# Designing a minibinder against RuvC, one variant at a time

The target is the crossover junction endodeoxyribonuclease RuvC from an unclassified Candidatus Saccharibacteria bacterium, a member of the enzyme family that cuts Holliday junctions in DNA.

Target sequence: MKIIGIDPGTGILGFGVIEVLPSKPMRMISAGVIRTPANTPLEDRLVEIYNGLREIIGETNPEVMSIEKLFFAQNVTTAISVSHARGVAMLAGKQASLTIAEYTPLQIKQTLTGYGKADKKQMQEMVKLQLGLSVIPKPDDAADGLAAAITYHLMNRLN

Starting binder, 94 residues: DDDGREYEFVTPAGEVWLEADGEVRRVEVTPLARQGVRQLNPDGDRLAIFVRARIYDKDDDIVATIFSVITLTAAQLALDPDEFARLVAAELLR

Structure prediction before any mutation:
């Protein structure tokens, strides 16, 4: 089973794809970001996000999309940007017949570290540990994508 | 220009060898033809291109894959594949 995790955003959308096999540790298949130019119209940026997600989904063939849920926003501009990217990601996943799962930042932190207020370094260390990585993928948004994918597996590892 | 219409493109994949953390890693950069090249501004000197960068370790195992939209000039897009890969990898791995 392959799971794509999404850290949504219009300027930078993070993704991570993991593979889970019976009786084997989960492993990273792909991780990275979709970046869109800040000086282009929003609708063009959304097309680029969609096209990028289609390429990633087509290359990795996941069965599940685990996407970070915007539950609490510090400002309206950030919340709106994240919401646009979330909508595009969910559309791409649904069109590819992926199961869509959503988790809050708190759920992701608690699942990975046992601590809902884990900082970025703590989260990155747990991602490395869970996936057996020597180096965490950069930029940080890629690691957040992986964290979302790992969360789905850990929350649903019961047979 | 034709109203910012996307251009057809065919830049083949290029490679660059980069040193990170005392290890030399091969980075393969591929422009994704399916996405095309899109003009970003009225002057036509800024282009957006969708790329895939695959990072390999010394044993040719994939360490990471990065998909990105990057902004380039027409001159940068016309570089030979390995020079293009060097430019793009520097931008992506910054």
């Amino acid at each position: 089973m392959k799971i794509i995790g999404i850290d949504p955003g219009t300027g930078i959308l993070g993704f991570g794809v993991i593979e889970v096999l019976p009786s084997k540790p989960m492993r990273m298949i792909s991780a990275g970001v979709i970046r869109t130019p800040a000086n282009t119209p929003l609708e063009d940026r959304l097309v680029e996000i969609y096209n990028g997600l289609r390429e990633i989904i087509g290359e990795t063939n996941p069965e599940v999309m685990s996407i970070e849920k915007l539950f609490f926003a510090q400002n309206v501009t950030t919340a709106i940007s994240v919401s646009h990217a979330r909508g595009v990601a969910m559309l791409a996943g649904k069109q590819a017949s992926l199961t869509i799962a959503e988790y809050t930042p708190l759920q992701i932190k608690q699942t990975l570290t046992g601590y809902g207020k884990a900082d970025k370094k703590q989260m990155q260390e747990m991602v490395k540990l869970q996936l057996g990585l020597s180096v965490i993928p950069k930029p940080d948004d890629a690691a957040d994508g992986l964290a979302a994918a790992i969360t789905y597996h850990l929350m649903n590892r019961l047979n | 220009d034709d109203d910012g219409r996307e251009y057809e493109f065919v830049t083949p994949a290029g490679e660059v060898w980069l040193e990170a953390d005392g290890e030399v890693r091969r980075v393969e950069v591929t422009p994704l033809a399916r996405q095309g090249v899109r003009q970003l501004n009225p002057d036509g000197d800024r282009l957006a291109i969708f790329v895939r960068a695959r990072i390999y370790d010394k044993d040719d195992d994939i360490v990471a894959t990065i998909f990105s939209v990057i902004t380039l000039t027409a001159a940068q897009l016309a570089l030979d594949p390995d020079e293009f890969a060097r430019l793009v990898a520097a931008e992506l791995l910054r």

The site of interest on the target includes the strand running from M28 to R35, the neighboring F15, a helix face from D44 to E59, and loops around P37 and K138.

Each variant is made from the best design so far, called the parent, and compared with it. All the structures and outcomes here come from a model's predictions, and none has been measured in a lab.

## The binder's strands and loops

What does F67→A, in the binder's strand 4, do?

Prediction: The mutation is harmful. It strips an aromatic side chain down to a methyl group, but the model cannot place either the starting design or the variant reliably on the target, so no particular contact can be blamed.

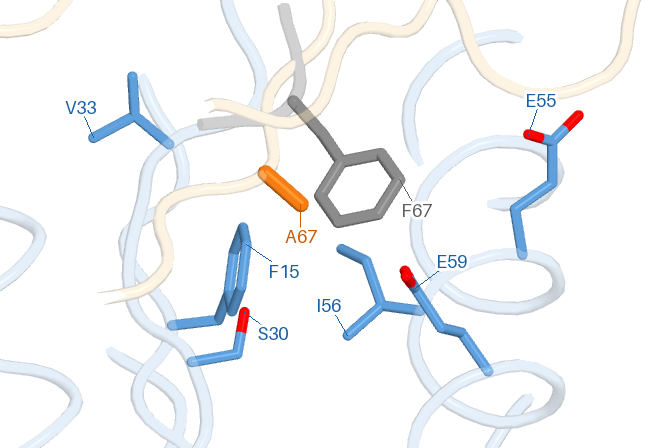
F67→A near target F15, V33, E55 and I56, with the old side chain in gray, the new one in orange and the target's residues in blue. Each close-up shows one of several predicted models, with close polar atoms joined by dashes; the text counts only contacts that most of the models share.

What about N41→D, in a binder loop?

Prediction: This one is harmless, leaving the design about level with its parent. The side chain keeps its shape and gains a negative charge, and the binder's placement remains uncertain.

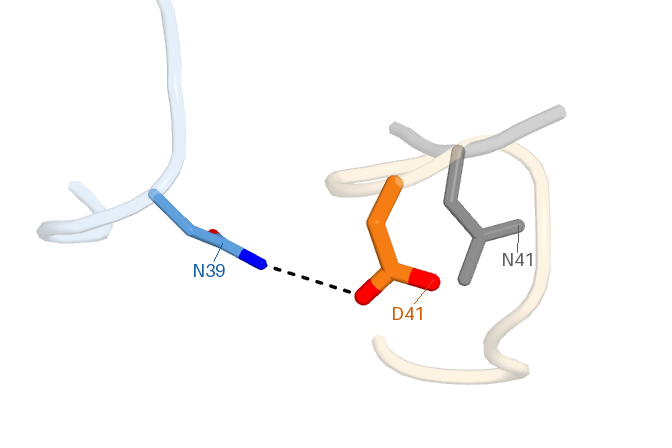
N41→D, with target N39.

How does the binder take R38→F in a loop, together with F50→L and R52→H in strand 3?

Prediction: The combination is harmful. It removes arginine charges and exposes a new aromatic ring, but without a dependable pose, contacts cannot explain the result.

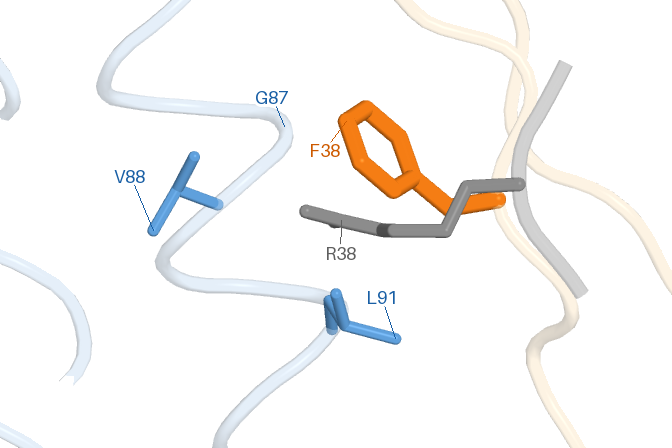
R38→F, with the old binder laid onto the new pose, near target G87, V88 and L91.

Does the loop mutation L40→N change anything?

Prediction: Trading this hydrophobic side chain for a polar one is harmless. The binder still has no clear position on the target, and the starting design stays the parent.

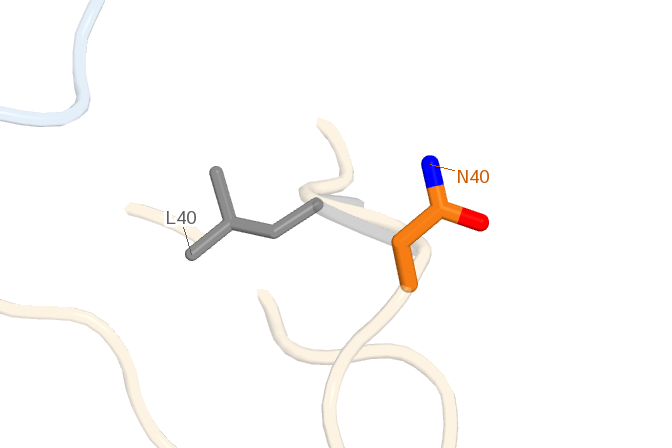
L40→N, with the old binder laid onto the new pose and no target residue close enough to draw.

What comes of Q35→T and R38→K in loops, F50→H in strand 3 and E91→Q in helix 3?

Prediction: Together they are harmful. The docking is as uncertain as before, and none of the mutations can be singled out.

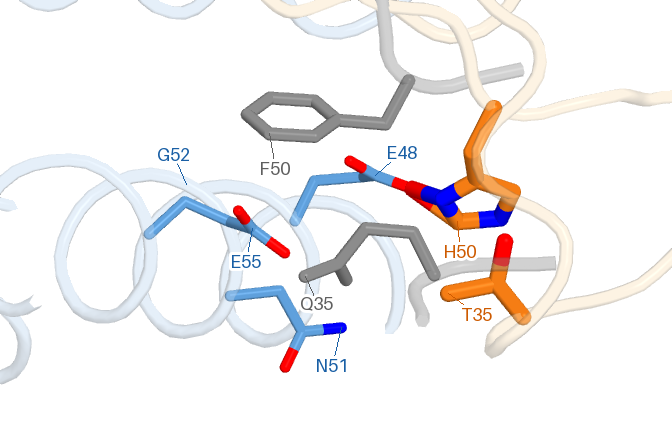
F50→H and Q35→T, with target E48, N51, G52 and E55.

And R25→A in strand 2, with R38→L, R52→S and F67→N?

Prediction: The set proves harmful. It takes away positive charge along with the ring at binder position 67, though again there is no trustworthy interface from which to read a cause.

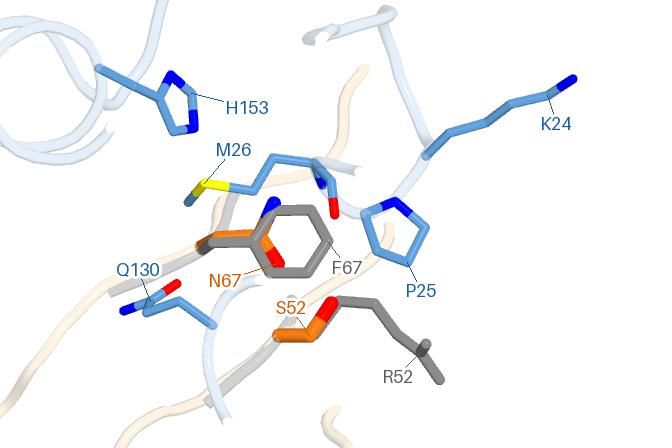
F67→N and R52→S, with the old binder laid onto the new pose, near target K24, P25, M26, Q130 and H153.

What happens when N41→D is combined with F50→R and the loop mutation I62→Y?

Prediction: The trio is very helpful, and this variant becomes the parent. The binder now settles into a defined pose. Its R50 lies against the target's E48 and N51, forming a salt bridge with E48 and a hydrogen bond to the backbone of N51. Its Y62 rests on the target's M28 and S30, and hydrogen bonds to S30 and the backbone of A31.

Arginine suits an acidic helix face, while tyrosine offers both a ring for packing and a hydroxyl for hydrogen bonding. Binder D41 makes no lasting contact and did little alone, so the gain probably comes from R50, Y62 or both.

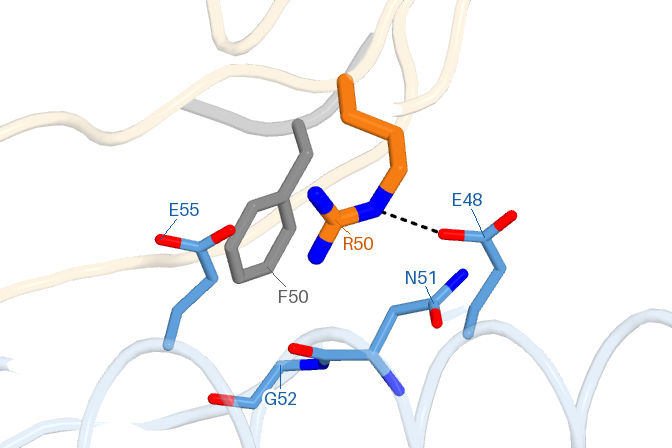
F50→R, with target E48, N51, G52 and E55.

## Strand 4 and its surroundings

How does the binder fare with D61→V in a loop, plus F67→Y and V69→N in strand 4?

Prediction: The variant is harmful. In the parent, binder F67 nestles among the target's F15, I34, E55 and I56, while its backbone pairs with target V33 and R35. Tyrosine keeps all this and adds a hydrogen bond to target E59. Binder N69 stays against target P37 and E48, as valine did, and adds a hydrogen bond to E48. Position 61 makes no stable contact either way.

Meanwhile, binder T65 loses touch with target F15. The new polar groups may cost more to pull out of water than their hydrogen bonds repay, though the mutations are not tested separately.

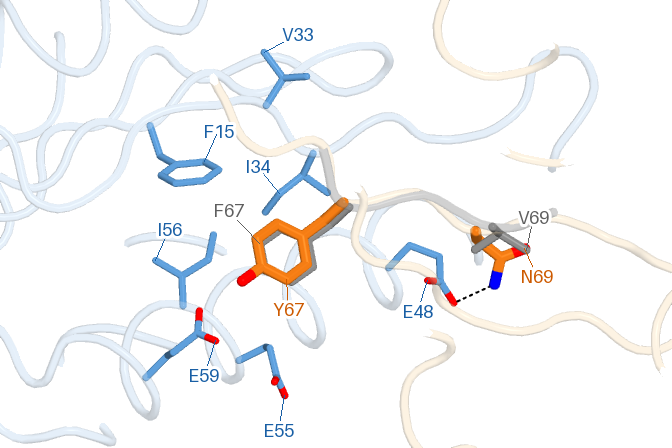
F67→Y and V69→N, with target F15, V33, I34, E48, E55, I56 and E59.

What does V63→L do in the same strand?

Prediction: It is helpful, and L63 is carried forward. The binder's valine has no consistent contact with the target, whereas leucine reaches target V135. The extra length plausibly extends the hydrophobic interface.

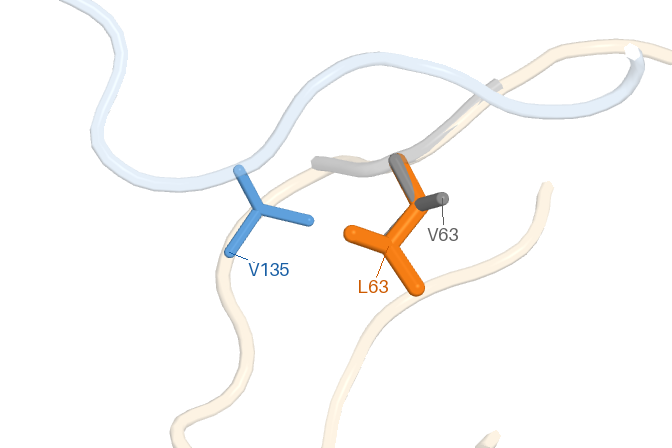
V63→L, with target V135.

## Helix 3, the loops and the paired strands

How about L92→V, in the binder's helix 3?

Prediction: Valine is harmful here. Either residue makes a backbone hydrogen bond to target R35, and binder R52 even gains a contact with target E59, so the contacts do not explain the decline. One possibility is that valine, which branches close to the backbone, suits the helix less well.

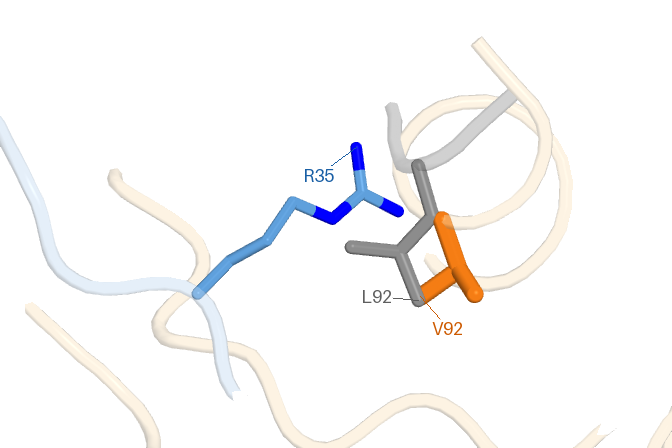
L92→V, with target R35.

What follows from Q35→D, R50→Y, I66→A and F67→L?

Prediction: These are severely harmful, and the model can no longer place the binder with confidence. In the parent, binder Q35 only grazes target N51, but R50 supplies the salt bridge to target E48, I66 lies against target V33 and R35, and F67 covers target F15, I34 and E55.

The variant shrinks hydrophobic side chains in the paired strand and makes the binder more negative opposite an acidic helix. Any of these changes could contribute.

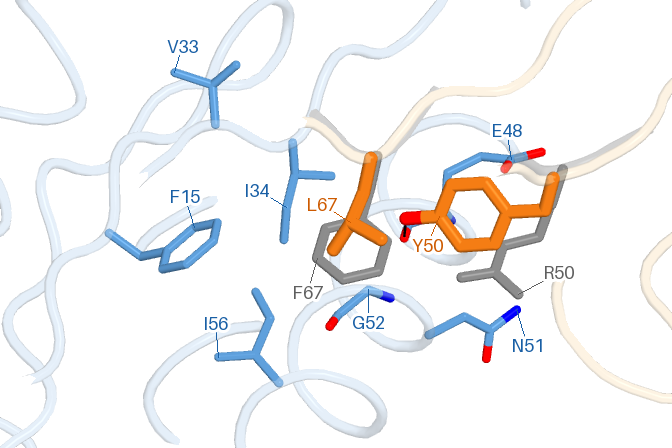
F67→L and R50→Y, with target F15, V33, I34, E48, N51, G52 and I56.

Does reversing a charge in helix 3, with E91→R, matter?

Prediction: The reversal is harmless, and the parent is kept. Neither side chain engages the target consistently, which probably explains the tolerance.

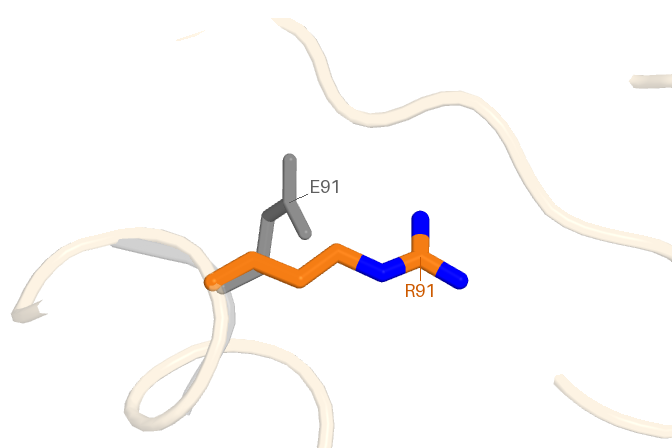
E91→R, with no target residue close enough to draw.

What about Q35→A on its own?

Prediction: Alanine is helpful and joins the parent. The binder's glutamine just brushes target N51, and alanine just brushes target E48. The larger change is nearby, where binder V37 now meets target T40 and D44, and binder L40 meets target T40. The benefit may therefore be indirect, with alanine letting the loop settle closer.

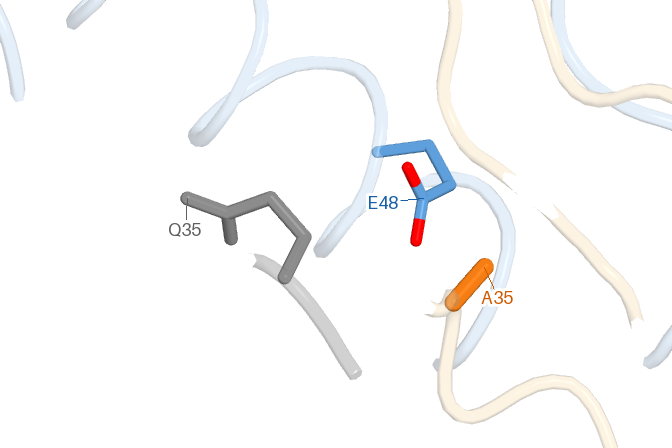
Q35→A, with the old binder laid onto the new pose, near target E48.

Now, what do A35→G, Y62→L and A64→S do together?

Prediction: They are strongly harmful. Binder L62 only skims target M28, I29 and S30, without the tyrosine's hydrogen bonds to S30 and A31. Binder G35 loses alanine's light touch on target E48, and the loop contacts with target T40 and D44 disappear. Binder S64 does gain a hydrogen bond to the backbone of target K138, where alanine made only glancing contact with A31 and K138.

Losing the tyrosine and making the loop more flexible are both plausible causes.

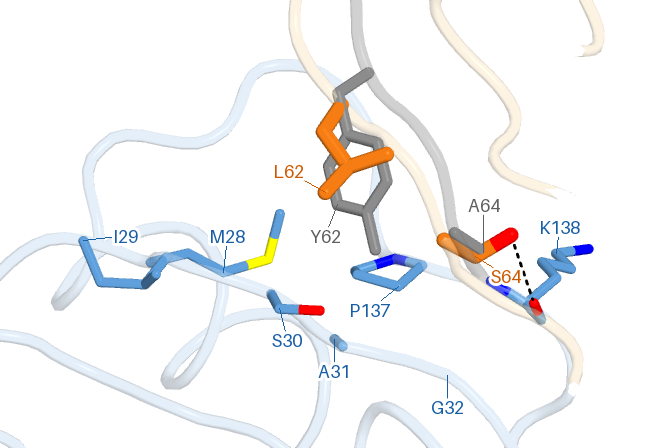
Y62→L and A64→S, with target M28, I29, S30, A31, G32, P137 and K138.

How do Y62→T, T65→Q, I66→L and L92→E work out?

Prediction: The effect is very harmful, leaving no reliable pose. In the parent, binder Y62 holds target M28, S30 and A31. Binder T65 touches target F15 and pairs its backbone with A31 and V33, binder I66 rests against target V33 and R35, and binder L92 bonds to that R35 through its backbone.

Threonine and isoleucine favor strands, so replacing them may weaken the pairing, while a threonine at 62 lacks tyrosine's reach. The individual costs are unknown.

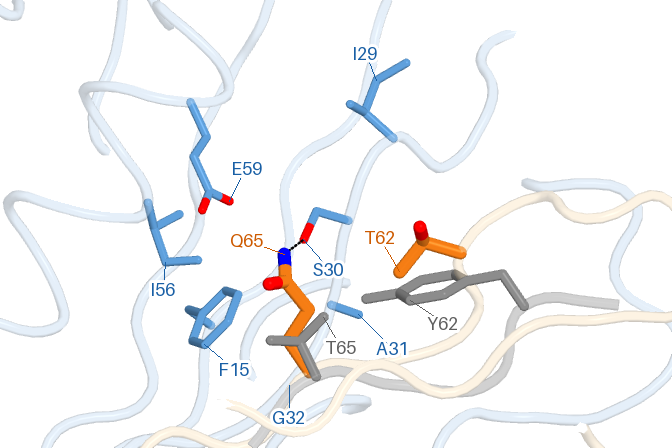
T65→Q and Y62→T, with target F15, I29, S30, A31, G32, I56 and E59.

What is the effect of G4→D in helix 1, G36→N in a loop, L47→I in strand 3 and A64→M in strand 4?

Prediction: The group is helpful, and all of it is kept. Binder positions 4 and 47 have no persistent target contact before or after, and position 36 shifts its faint contact from target E48 to D44. Binder M64 packs against target G32, K138 and P139, where alanine scarcely reached A31 and K138.

Methionine's long, flexible side chain seems to fill the space between the target's strand and loop. It is the likeliest contributor, but no variant isolates it.

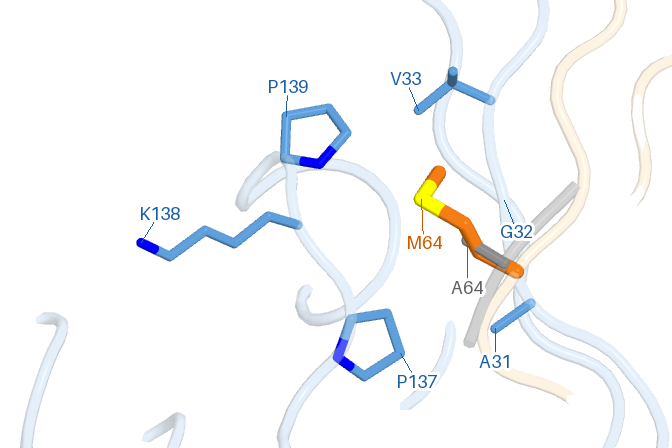
A64→M, with target A31, G32, V33, P137, K138 and P139.

## The whole interface

That last variant is the best overall. It is predicted to be far better than the start, with a confidently modelled interface, and it carries G4→D, Q35→A, G36→N, N41→D, L47→I, F50→R, I62→Y, V63→L and A64→M.

Final binder: DDDDREYEFVTPAGEVWLEADGEVRRVEVTPLARANVRQLDPDGDRIAIRVRARIYDKDDDYLMTIFSVITLTAAQLALDPDEFARLVAAELLR

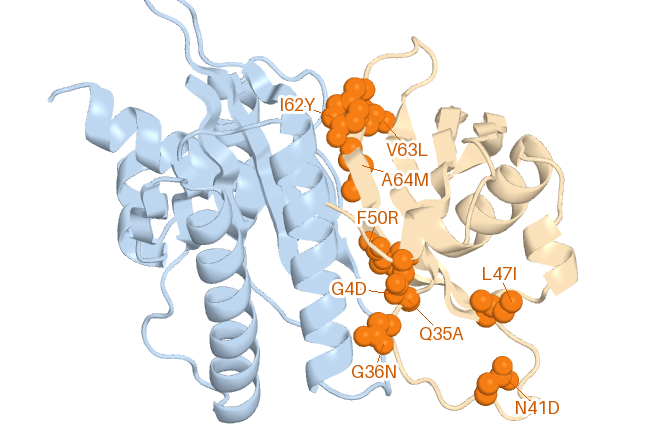
The final complex, with the target in pale blue, the binder in pale orange and the side chains that differ from the start as orange spheres.

The predictions favor a binder that pairs a strand with the target's A31, V33 and R35. Binder T65 and F67 provide those backbone hydrogen bonds, with I66 and V69 packing alongside. This stretch appears to need strand-friendly, largely hydrophobic side chains, including a phenylalanine at 67 against target F15, I34, E55 and I56.

On the target's acidic helix, they favor positive charge: binder R50 pairs with target E48, binder R52 with target E55 and E59, and binder R54 with target E59. Near the start of strand 4, the preferred residues are tyrosine at 62, facing target M28, S30 and A31, leucine at 63, and methionine at 64, reaching target K138 and P139. Alanine at binder position 35 and leucine at 92 are also favored.

The changes to avoid, going by variants that mostly combine several mutations, are shrinking binder Y62, I66 or F67, removing R50, and making positions 67 and 69 more polar. An extra hydrogen bond is not enough to make a design better here, and the predictions favor keeping the strand pairing and its packing intact.